User: The target is a putative gamma-glutamylcyclotransferase from Saccharophagus degradans: MSKHIFTYGSLMFAPVWRGIVDGKYRHLSAAATGIKRVKIVGQSASESYPVAFRHPSAPWLTGQLYLNVEPSDLQKLDAFEGSYYQRETIQVIADGTPYQADIYLLKRQYLHLATELPWSPQDFERDHLEAFIREYSPA

The starting antibody Fv is: VH: EVKLVESGGDLVKPGGSLKLSCAASGFTVSDYAMSWVRQTPDKRLEWVATIDEGVPETYYPDSVKGRFTISRDNAKNTLYLQIDSLKSEDTAIYFCARNFQSSFLGYWGQGTSVTVSS VL: DIVMTQSPATLSVTPGDRVSLSCRASQTGNSVVHWYQQKSHESPRLLIKFNNKLVSGIPSRFSGSGSGSDFTLSINSVEPEDVGVYYCQNNDGGILTFGGGTKLEIK

Backbone model:
Amino acid sequence: MSKHIFTYGSLMFAPVWRGIVDGKYRHLSAAATGIKRVKIVGQSASESYPVAFRHPSAPWLTGQLYLNVEPSDLQKLDAFEGSYYQRETIQVIADGTPYQADIYLLKRQYLHLATELPWSPQDFERDHLEAFIREYSPA
Amino acid sequence: EVKLVESGGDLVKPGGSLKLSCAASGFTVSDYAMSWVRQTPDKRLEWVATIDEGVPETYYPDSVKGRFTISRDNAKNTLYLQIDSLKSEDTAIYFCARNFQSSFLGYWGQGTSVTVSS
Amino acid sequence: DIVMTQSPATLSVTPGDRVSLSCRASQTGNSVVHWYQQKSHESPRLLIKFNNKLVSGIPSRFSGSGSGSDFTLSINSVEPEDVGVYYCQNNDGGILTFGGGTKLEIK
């Protein structure tokens, strides 16, 4: 069964997304409430990817909504995110329209990996994206 | 340039112990999940240990659990595998490798040979 | 744990042949495979990630396909330097499982 996927970290960037999935999907800028995004502990250049968890008072979080992602690509995304995250369904808003979308959230047992430091997509794109892509394609 | 260099392989008797080392360069060892994979004489590959990035959560298959301990020394940028209660089936070439999260092993060392023989 | 079964165990071919190497997962849960090549006296090297994504620097004669529980590595025109053992690998919940390998030989 296909799912909408809301991305808030490295997957928001087309080169990262295309390095993992095969299909072409329409995507929109979207926002979620009650989700906090922060940096993960103990990282170097690859530390530029964030973690996210439910937080009722979190301000709106902007990300990318990918529509109707096919099951085979969902399996690739699940393998990419790994065992620290679980995929959960939330409501997101894109262009004033609500969607039910899946998000990768940090599992409760791993909340200790979350820092208090905000993660910036702009800093990631400027400072870390190229190195991040290079790591996913080892020479 | 990412490099991984294993050492410490030896000829040992059953019941003995051995500590393998993997010197990492070109990256900080604690920033990545790291694994040990062994290759037995029949050329089969068997994963034997992983240590996660950041906090030292560790994983082992049942076949070695309780006998193998993966660890790292961040000051020396070195990964270790302590192997206790050695059995003849532990005879293998031991590779260290750098994980890409929970997916694949993108970088491998050259391997170090362990032989368990009476 | 997922069992990864590779076939055939050995494949003897003539240069220029098109070949296919099979990998089957015992279950379809998180069944994503990665493929490795190991040449004689070398470490394994990653060829294909996430079923069909060719690693940078790997020749385009290599390709991967499949989904669910059945996966294939194809070489569309085998070259002498392709001799070696090919392994598929899955990671499920932090458990890494390799197939038994397929040895590719030149006649």
């Amino acid at each position: 069964m296909s799912k909408h996927i809301f991305t808030y970290g490295s997957l928001m960037f087309a080169p990262v997304w295309r390095g993992i999935v095969d299909g072409k999907y329409r995507h929109l800028s979207a926002a979620a409430t009650g989700i906090k995004r922060v940096k993960i502990v103990g990282q170097s250049a690859s530390e530029s990817y964030p973690v996210a968890f439910r937080h009722p008072s979190a301000p709106w979080l902007t990300g990318q909504l990918y529509l109707n992602v096919e099951p085979s690509d969902l399996q690739k995304l699940d393998a990419f995110e790994g065992s620290y995250y679980q995929r959960e369904t939330i409501q997101v808003i894109a262009d004033g329209t609500p969607y039910q979308a899946d998000i990768y959230l940090l599992k409760r047992q791993y909340l200790h990996l979350a820092t208090e430091l905000p993660w910036s997509p702009q800093d990631f794109e400027r400072d870390h994206l190229e190195a991040f892509i290079r790591e996913y394609s080892p020479a | 340039e990412v490099k991984l260099v294993e050492s410490g392989g030896d000829l040992v008797k059953p019941g003995g112990s051995l500590k393998l080392s993997c010197a990492a360069s070109g990256f900080t060892v604690s920033d990545y999940a790291m694994s040990w994979v062994r290759q037995t004489p029949d050329k089969r590959l068997e994963w034997v240990a992983t240590i996660d990035e950041g906090v030292p959560e560790t994983y082992y298959p049942d076949s070695v659990k309780g006998r193998f301990t993966i660890s790292r020394d961040n000051a020396k940028n070195t990964l270790y595998l302590q192997i206790d209660s050695l059995k003849s089936e532990d005879t293998a070439i031991y590779f260290c490798a750098r994980n890409f999260q929970s997916s694949f092993l993108g970088y491998w060392g050259q391997g170090t040979s362990v032989t368990v023989s009476s | 744990d997922i069992v990864m079964t590779q076939s055939p165990a050995t494949l003897s071919v003539t240069p220029g042949d098109r070949v296919s190497l099979s990998c089957r997962a015992s279950q379809t849960g998180n069944s994503v495979v990665h493929w490795y090549q190991q040449k004689s006296h070398e470490s394994p090297r990653l060829l294909i990630k996430f079923n069909n994504k060719l690693v940078s620097g790997i020749p385009s004669r290599f390709s991967g396909s499949g989904s669910g529980s059945d996966f294939t590595l194809s070489i569309n025109s085998v070259e002498p330097e392709d001799v070696g053992v090919y392994y598929c690998q899955n990671n499920d919940g932090g458990i890494l499982t390799f197939g038994g390998g397929t040895k590719l030989e030149i006649k």

Where does it sit?

Advisor: The site spans the target's R18–D22, I40–Y49, S72–Y84, H112–L113 and F132–A139, a mix of helices and loops. Structures and outcomes here are all computed, so they are plausible estimates rather than measurements. Numbering runs sequentially along each chain. Antibody residues carry a heavy-chain or light-chain label, and unlabelled residues are the target's.

User: The first round makes heavy-chain D to V at position 52, V to L at position 55 and F to Y at position 100. What happens?

Advisor: The original aspartate hydrogen-bonds to Y84, the valine rests against L113, and the phenylalanine lies against F80 and Y136. The variant ranks lower than the start and cannot be placed reliably. Losing a hydrogen bond or adding a hydroxyl among aromatic rings might be responsible, but the effects cannot be separated.

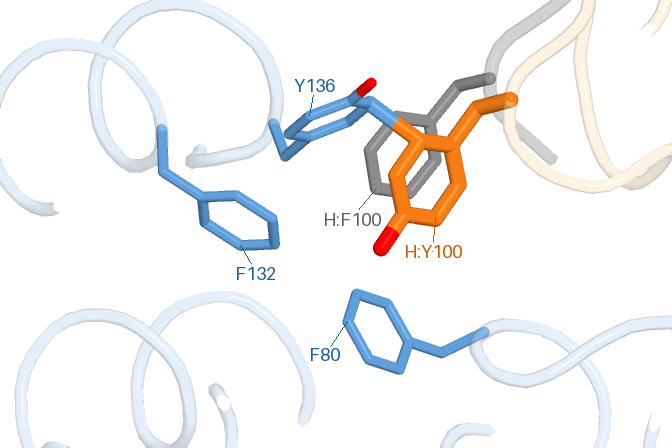
Heavy-chain F to Y at position 100 near F80, F132 and Y136, with the old side chain gray, the new one orange and target residues blue. Dashes in these pictures mark polar contacts in a single prediction; only those that persist from model to model count as bonds in the text.

User: What about heavy-chain Y to W at position 32 with light-chain G to S at position 29?

Advisor: The tyrosine leans on E135, while the glycine grazes Q75. The predicted effect is negative, and the binding geometry becomes uncertain. The larger ring may fit poorly, though either substitution could be the cause.

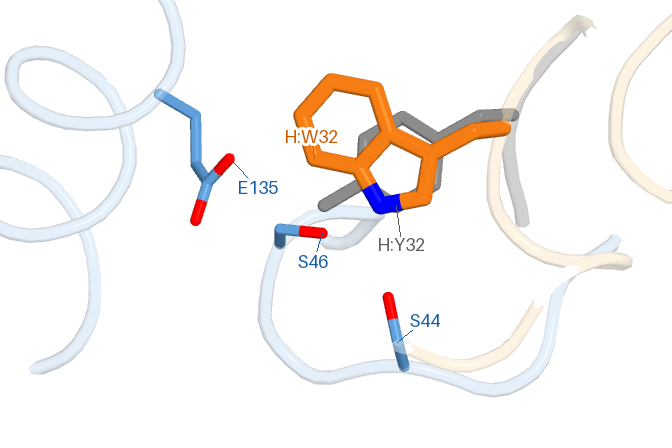
Heavy-chain Y to W at position 32, near S44, S46 and E135.

User: And light-chain S to Q at position 31?

Advisor: This serine only brushes Q75. The substitution is expected to hurt, and no dependable arrangement emerges. So faint an original contact does not explain why.

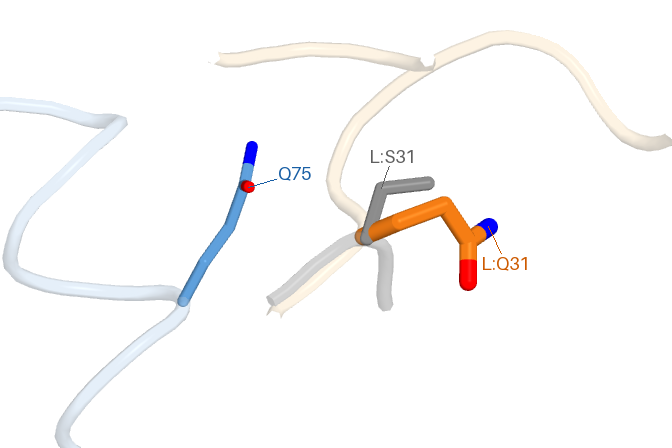
Light-chain S to Q at position 31, beside Q75.

User: How does heavy-chain Q to K at position 101 fare?

Advisor: The glutamine, in CDR-H3, hydrogen-bonds to the backbone of F80. Predicted affinity increases greatly, and this variant replaces the start as the current lead. The lysine lies along F80 and E81 and forms a salt bridge with E81, while light-chain V55 gains contact with S137. Lysine probably suits this spot by offering both a hydrocarbon stem for the ring and a positive tip for the acid.

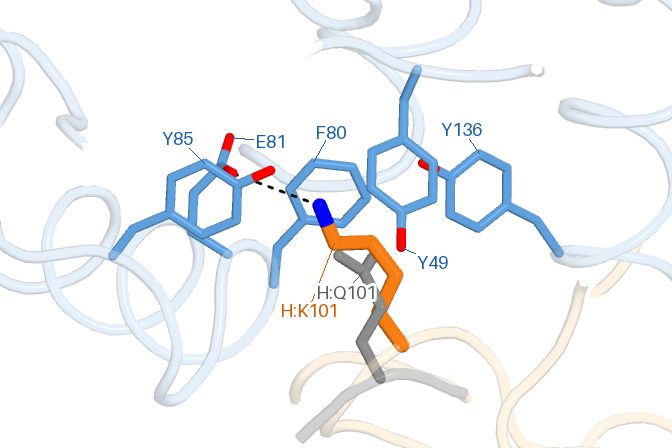
Heavy-chain Q to K at position 101, among Y49, F80, E81, Y85 and Y136.

User: What of heavy-chain G to R at position 54, with light-chain N to L at position 52 and S to V at position 56?

Advisor: The glycine skims V41 and G42, the asparagine hydrogen-bonds to D22 and K76, and the serine touches S137. The modelled interaction gets weaker, so none is kept. Arginine reaches I40, Y49 and Y84, and valine still meets S137, but leucine sits against D22 without either hydrogen bond. That polar loss may outweigh the added contact.

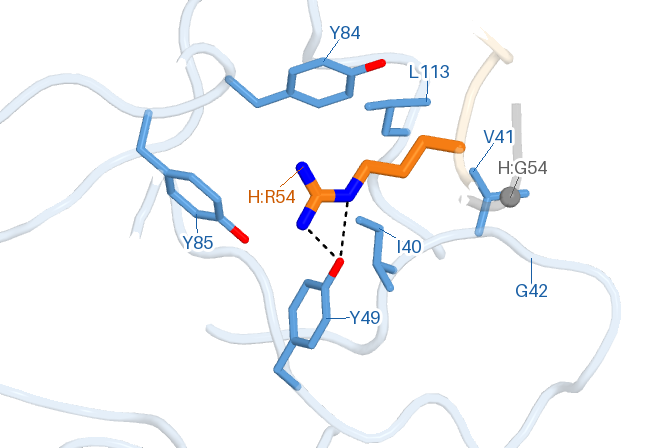
Heavy-chain G to R at position 54, near I40, Y49 and Y84.

User: Next comes heavy-chain S to Q at position 102, with light-chain N to G at position 30 and N to S at position 52.

Advisor: The serine hardly reaches A79, G82 and S83. Light-chain N30 grazes Q75, and light-chain N52 bonds to D22 and K76. This variant ranks higher and becomes the current lead. Glutamine settles against G82 and S83, hydrogen-bonding to both the backbone and side chain of S83. The new serine keeps a bond to D22, and glycine stays marginal. Glutamine's longer reach plausibly helps, though it is not tested alone. The gain comes despite heavy-chain K101 losing its salt bridge.

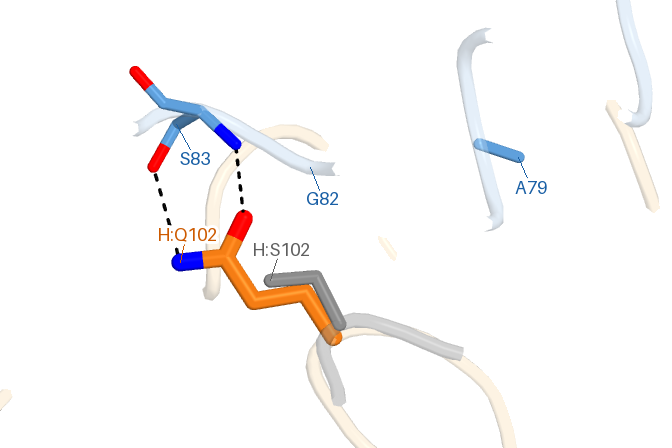
Heavy-chain S to Q at position 102, beside A79, G82 and S83.

User: What if light-chain position 30 goes back, G to N?

Advisor: The glycine makes only glancing contact with Q75. The ranking is about the same, so glycine stays. Asparagine finds no lasting partner, and although the light-chain G29 backbone bonds to Q75, some CDR-L2 contacts fade. This suggests the previous gain came from the other substitutions.

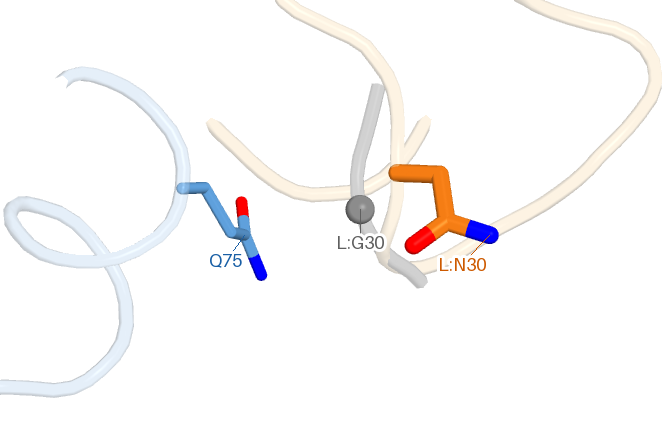
Light-chain G to N at position 30, near Q75.

User: And heavy-chain Y to L at position 59?

Advisor: The tyrosine lies at the fringe of S83 and Y84. The predicted effect is neutral, and the current lead stands. Leucine makes no consistent contact, so this position seems to contribute little.

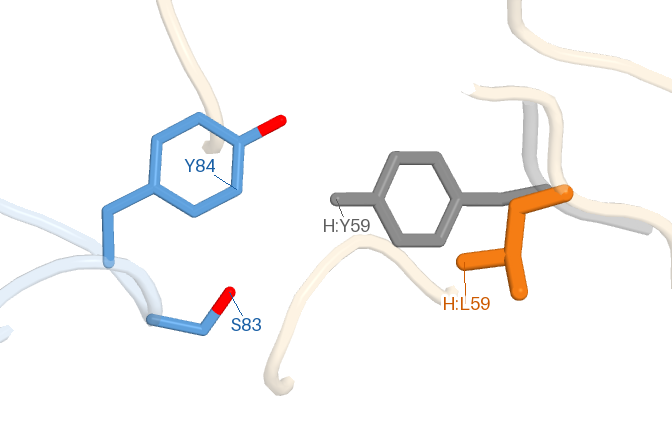
Heavy-chain Y to L at position 59, near S83 and Y84.

User: What does light-chain S to I at position 31 do?

Advisor: Again, the serine just brushes Q75. Predicted affinity is essentially unchanged, and serine stays. Isoleucine is equally remote from the target, and its tolerance suggests that bulk alone does not explain the earlier glutamine result.

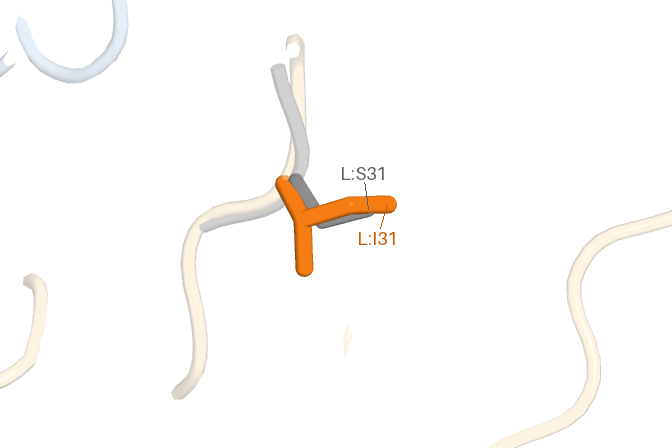
Light-chain S to I at position 31, with no target residue close enough to draw.

User: How about light-chain F to H at position 50 and S to P at position 52?

Advisor: The phenylalanine nestles against I20, K76 and F80, and the serine bonds to D22. The pair ranks far lower, with no trustworthy placement. Histidine is smaller and more polar, while proline lacks the hydroxyl and constrains the backbone. Either could disrupt CDR-L2.

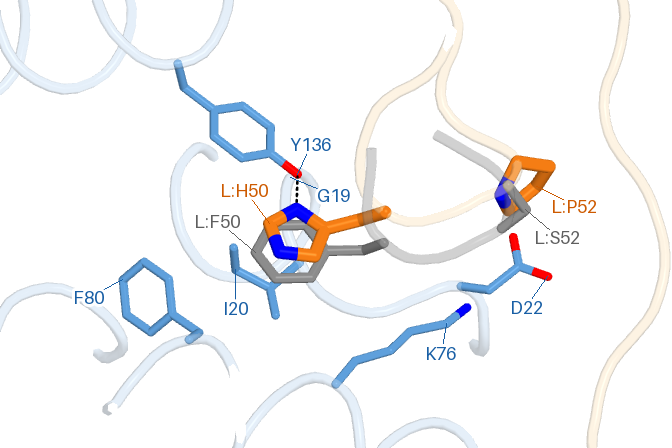
Light-chain F to H at position 50 and S to P at position 52, near I20, D22, K76 and F80.

User: And heavy-chain D to E at position 52?

Advisor: The aspartate hydrogen-bonds to Y84. The modelled interaction holds about level, and the substitution is not kept. Glutamate touches Y84 without that bond, while heavy-chain E53 gains one to Q43, perhaps compensating.

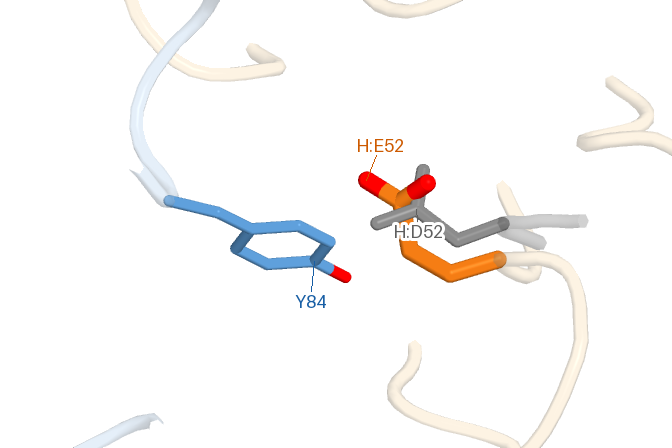
Heavy-chain D to E at position 52, beside Y84.

User: What about light-chain F to Y at position 50?

Advisor: The existing ring contacts I20, K76 and F80. The ranking hardly moves, so phenylalanine remains. Tyrosine keeps those partners and adds Y136, while light-chain V55 and S56 lose contacts with P138 and S137. The patch appears to accept either ring.

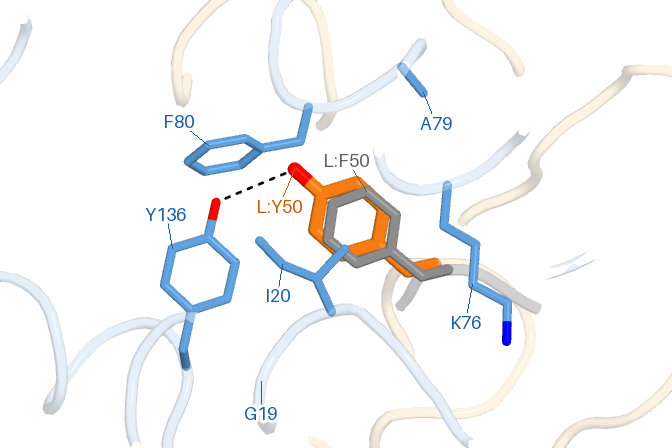
Light-chain F to Y at position 50, among I20, K76, F80 and Y136.

User: And heavy-chain D to Q at position 31?

Advisor: The aspartate hydrogen-bonds to S44. The substitution is expected to make little difference and is left behind. Glutamine lies against Q43 and S44, with a backbone hydrogen bond to S44, so the negative charge seems dispensable.

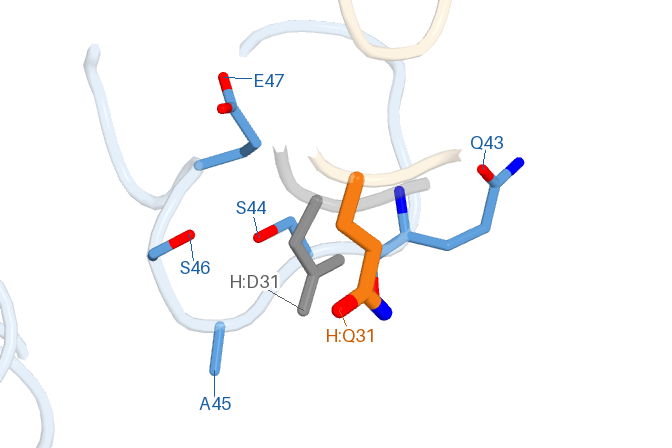
Heavy-chain D to Q at position 31, near Q43, S44 and E47.

User: What follows from heavy-chain D to R at position 31 and Q to L at position 102, with light-chain S to H at position 52?

Advisor: The outgoing residues hydrogen-bond to S44, S83 and D22, respectively. Predicted affinity decreases sharply, and the complex is no longer modelled with confidence. Leucine cannot make glutamine's side-chain bonds, and the other replacements add bulk at polar contacts, but no single cause is established.

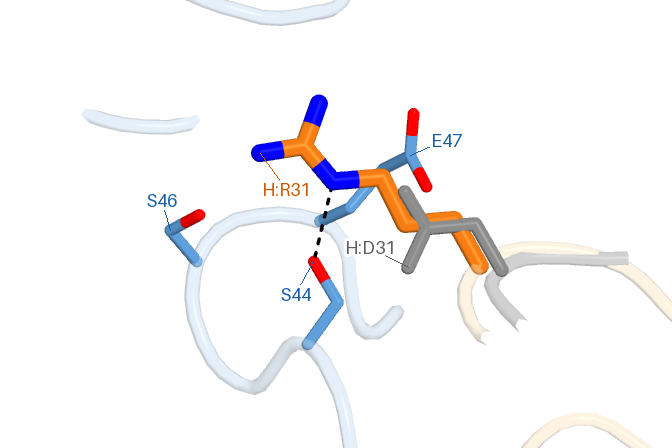
Heavy-chain D to R at position 31, near S44, S46 and E47.

User: And light-chain F to E at position 50?

Advisor: The phenylalanine rests on I20, K76 and F80. The predicted effect is strongly negative, leaving the antibody's placement unresolved. Glutamate might seem a partner for K76, but it likely trades valuable ring packing for a charge on a largely hydrophobic patch.

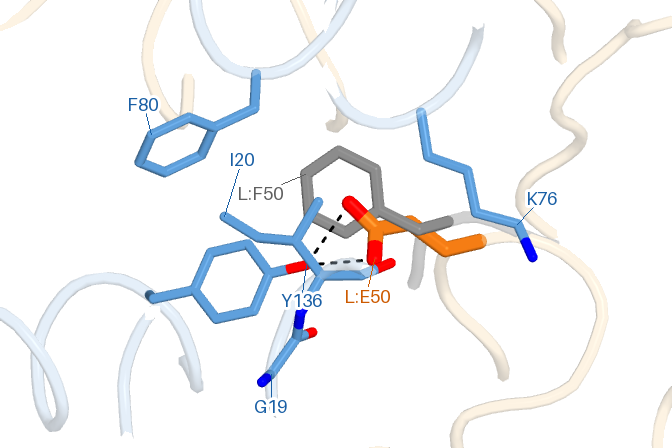
Light-chain F to E at position 50, near I20, K76 and F80.

User: What about heavy-chain S to V at position 103 with light-chain K to A at position 53?

Advisor: The serine skirts A79 and F80. The lysine lies along G19, V21 and D22, hydrogen-bonds to the R18 and V21 backbones, and forms a salt bridge with D22. The combination is expected to hurt and is dropped. Valine gains contact with F80, but alanine merely grazes G19. Losing the lysine's network is the likelier cause.

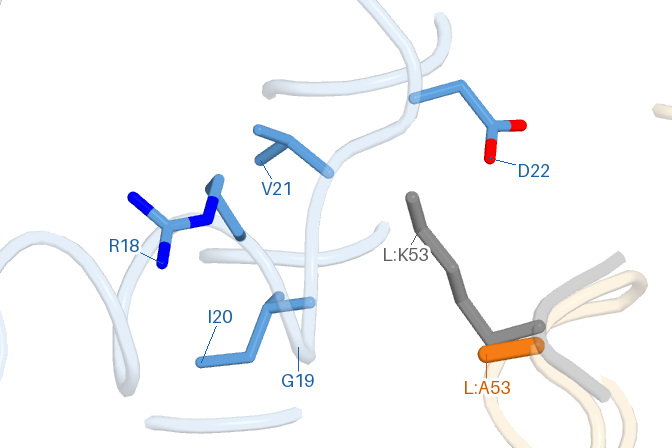
Light-chain K to A at position 53, beside R18 through D22.

User: And heavy-chain G to Y at position 54 with light-chain V to I at position 55?

Advisor: The glycine skims V41, G42 and Q43, and the valine touches S137 and P138. The modelled interaction gets stronger, making this the current lead. Tyrosine lies against I40, A45 and Y84, isoleucine retains only P138, and heavy-chain V55 loses L113. The ring probably covers hydrophobic surface that glycine leaves bare, although the pairing prevents assigning credit.

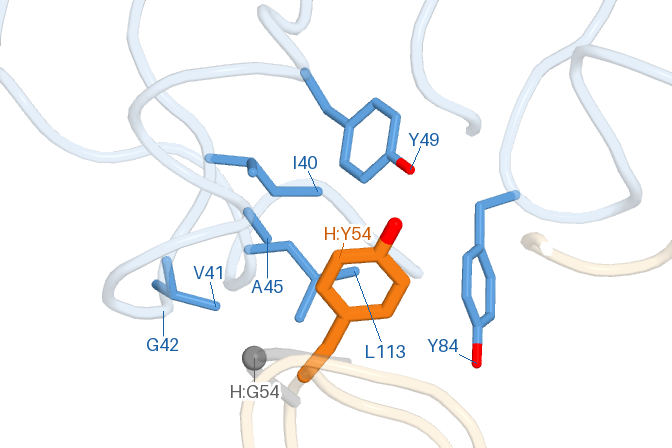
Heavy-chain G to Y at position 54, near I40, A45 and Y84.

User: Which design is best overall?

Advisor: That one, which ranks far higher than the start and has a confidently predicted interface. It carries forward heavy-chain Y54, K101 and Q102 and light-chain G30, S52 and I55.

Its sequence is: VH: EVKLVESGGDLVKPGGSLKLSCAASGFTVSDYAMSWVRQTPDKRLEWVATIDEYVPETYYPDSVKGRFTISRDNAKNTLYLQIDSLKSEDTAIYFCARNFKQSFLGYWGQGTSVTVSS VL: DIVMTQSPATLSVTPGDRVSLSCRASQTGGSVVHWYQQKSHESPRLLIKFNSKLISGIPSRFSGSGSGSDFTLSINSVEPEDVGVYYCQNNDGGILTFGGGTKLEIK

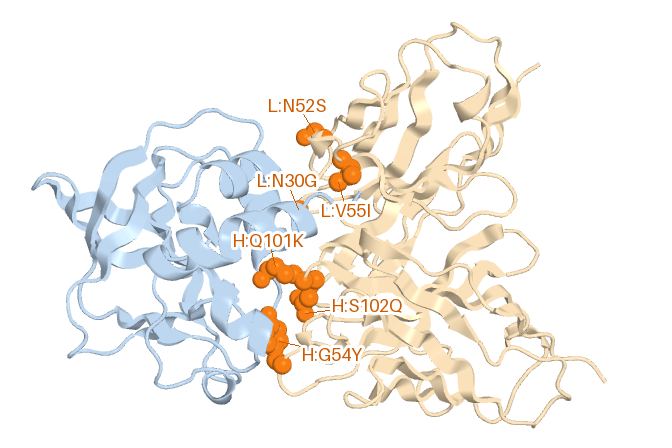
The whole final complex, with the target pale blue, the antibody pale orange and side chains that differ from the start as orange spheres.

User: What does this target want from a binder?

Advisor: The predictions favor aromatic rings around F80 and Y136, supplied by heavy-chain F100 and by F or Y at light-chain position 50. Lysine at heavy-chain position 101 gives the clearest single gain and ends up against Y49, F80 and E81, without a lasting salt bridge.

Around that core, they favor polar partners: heavy-chain Q102 for S83, a small hydrogen-bonding residue at light-chain position 52 for D22, and light-chain K53 for D22 and the nearby backbone. A ring at heavy-chain position 54 appears to suit I40, A45 and Y84. Heavy-chain R98 pairs with E135 and light-chain K49 bonds to the Y136 backbone, though neither is varied.

The predictions argue against an acid at light-chain position 50, glutamine at light-chain position 31 and, less certainly because those substitutions come in groups, nonpolar replacements for the residues bonding to D22 or S83.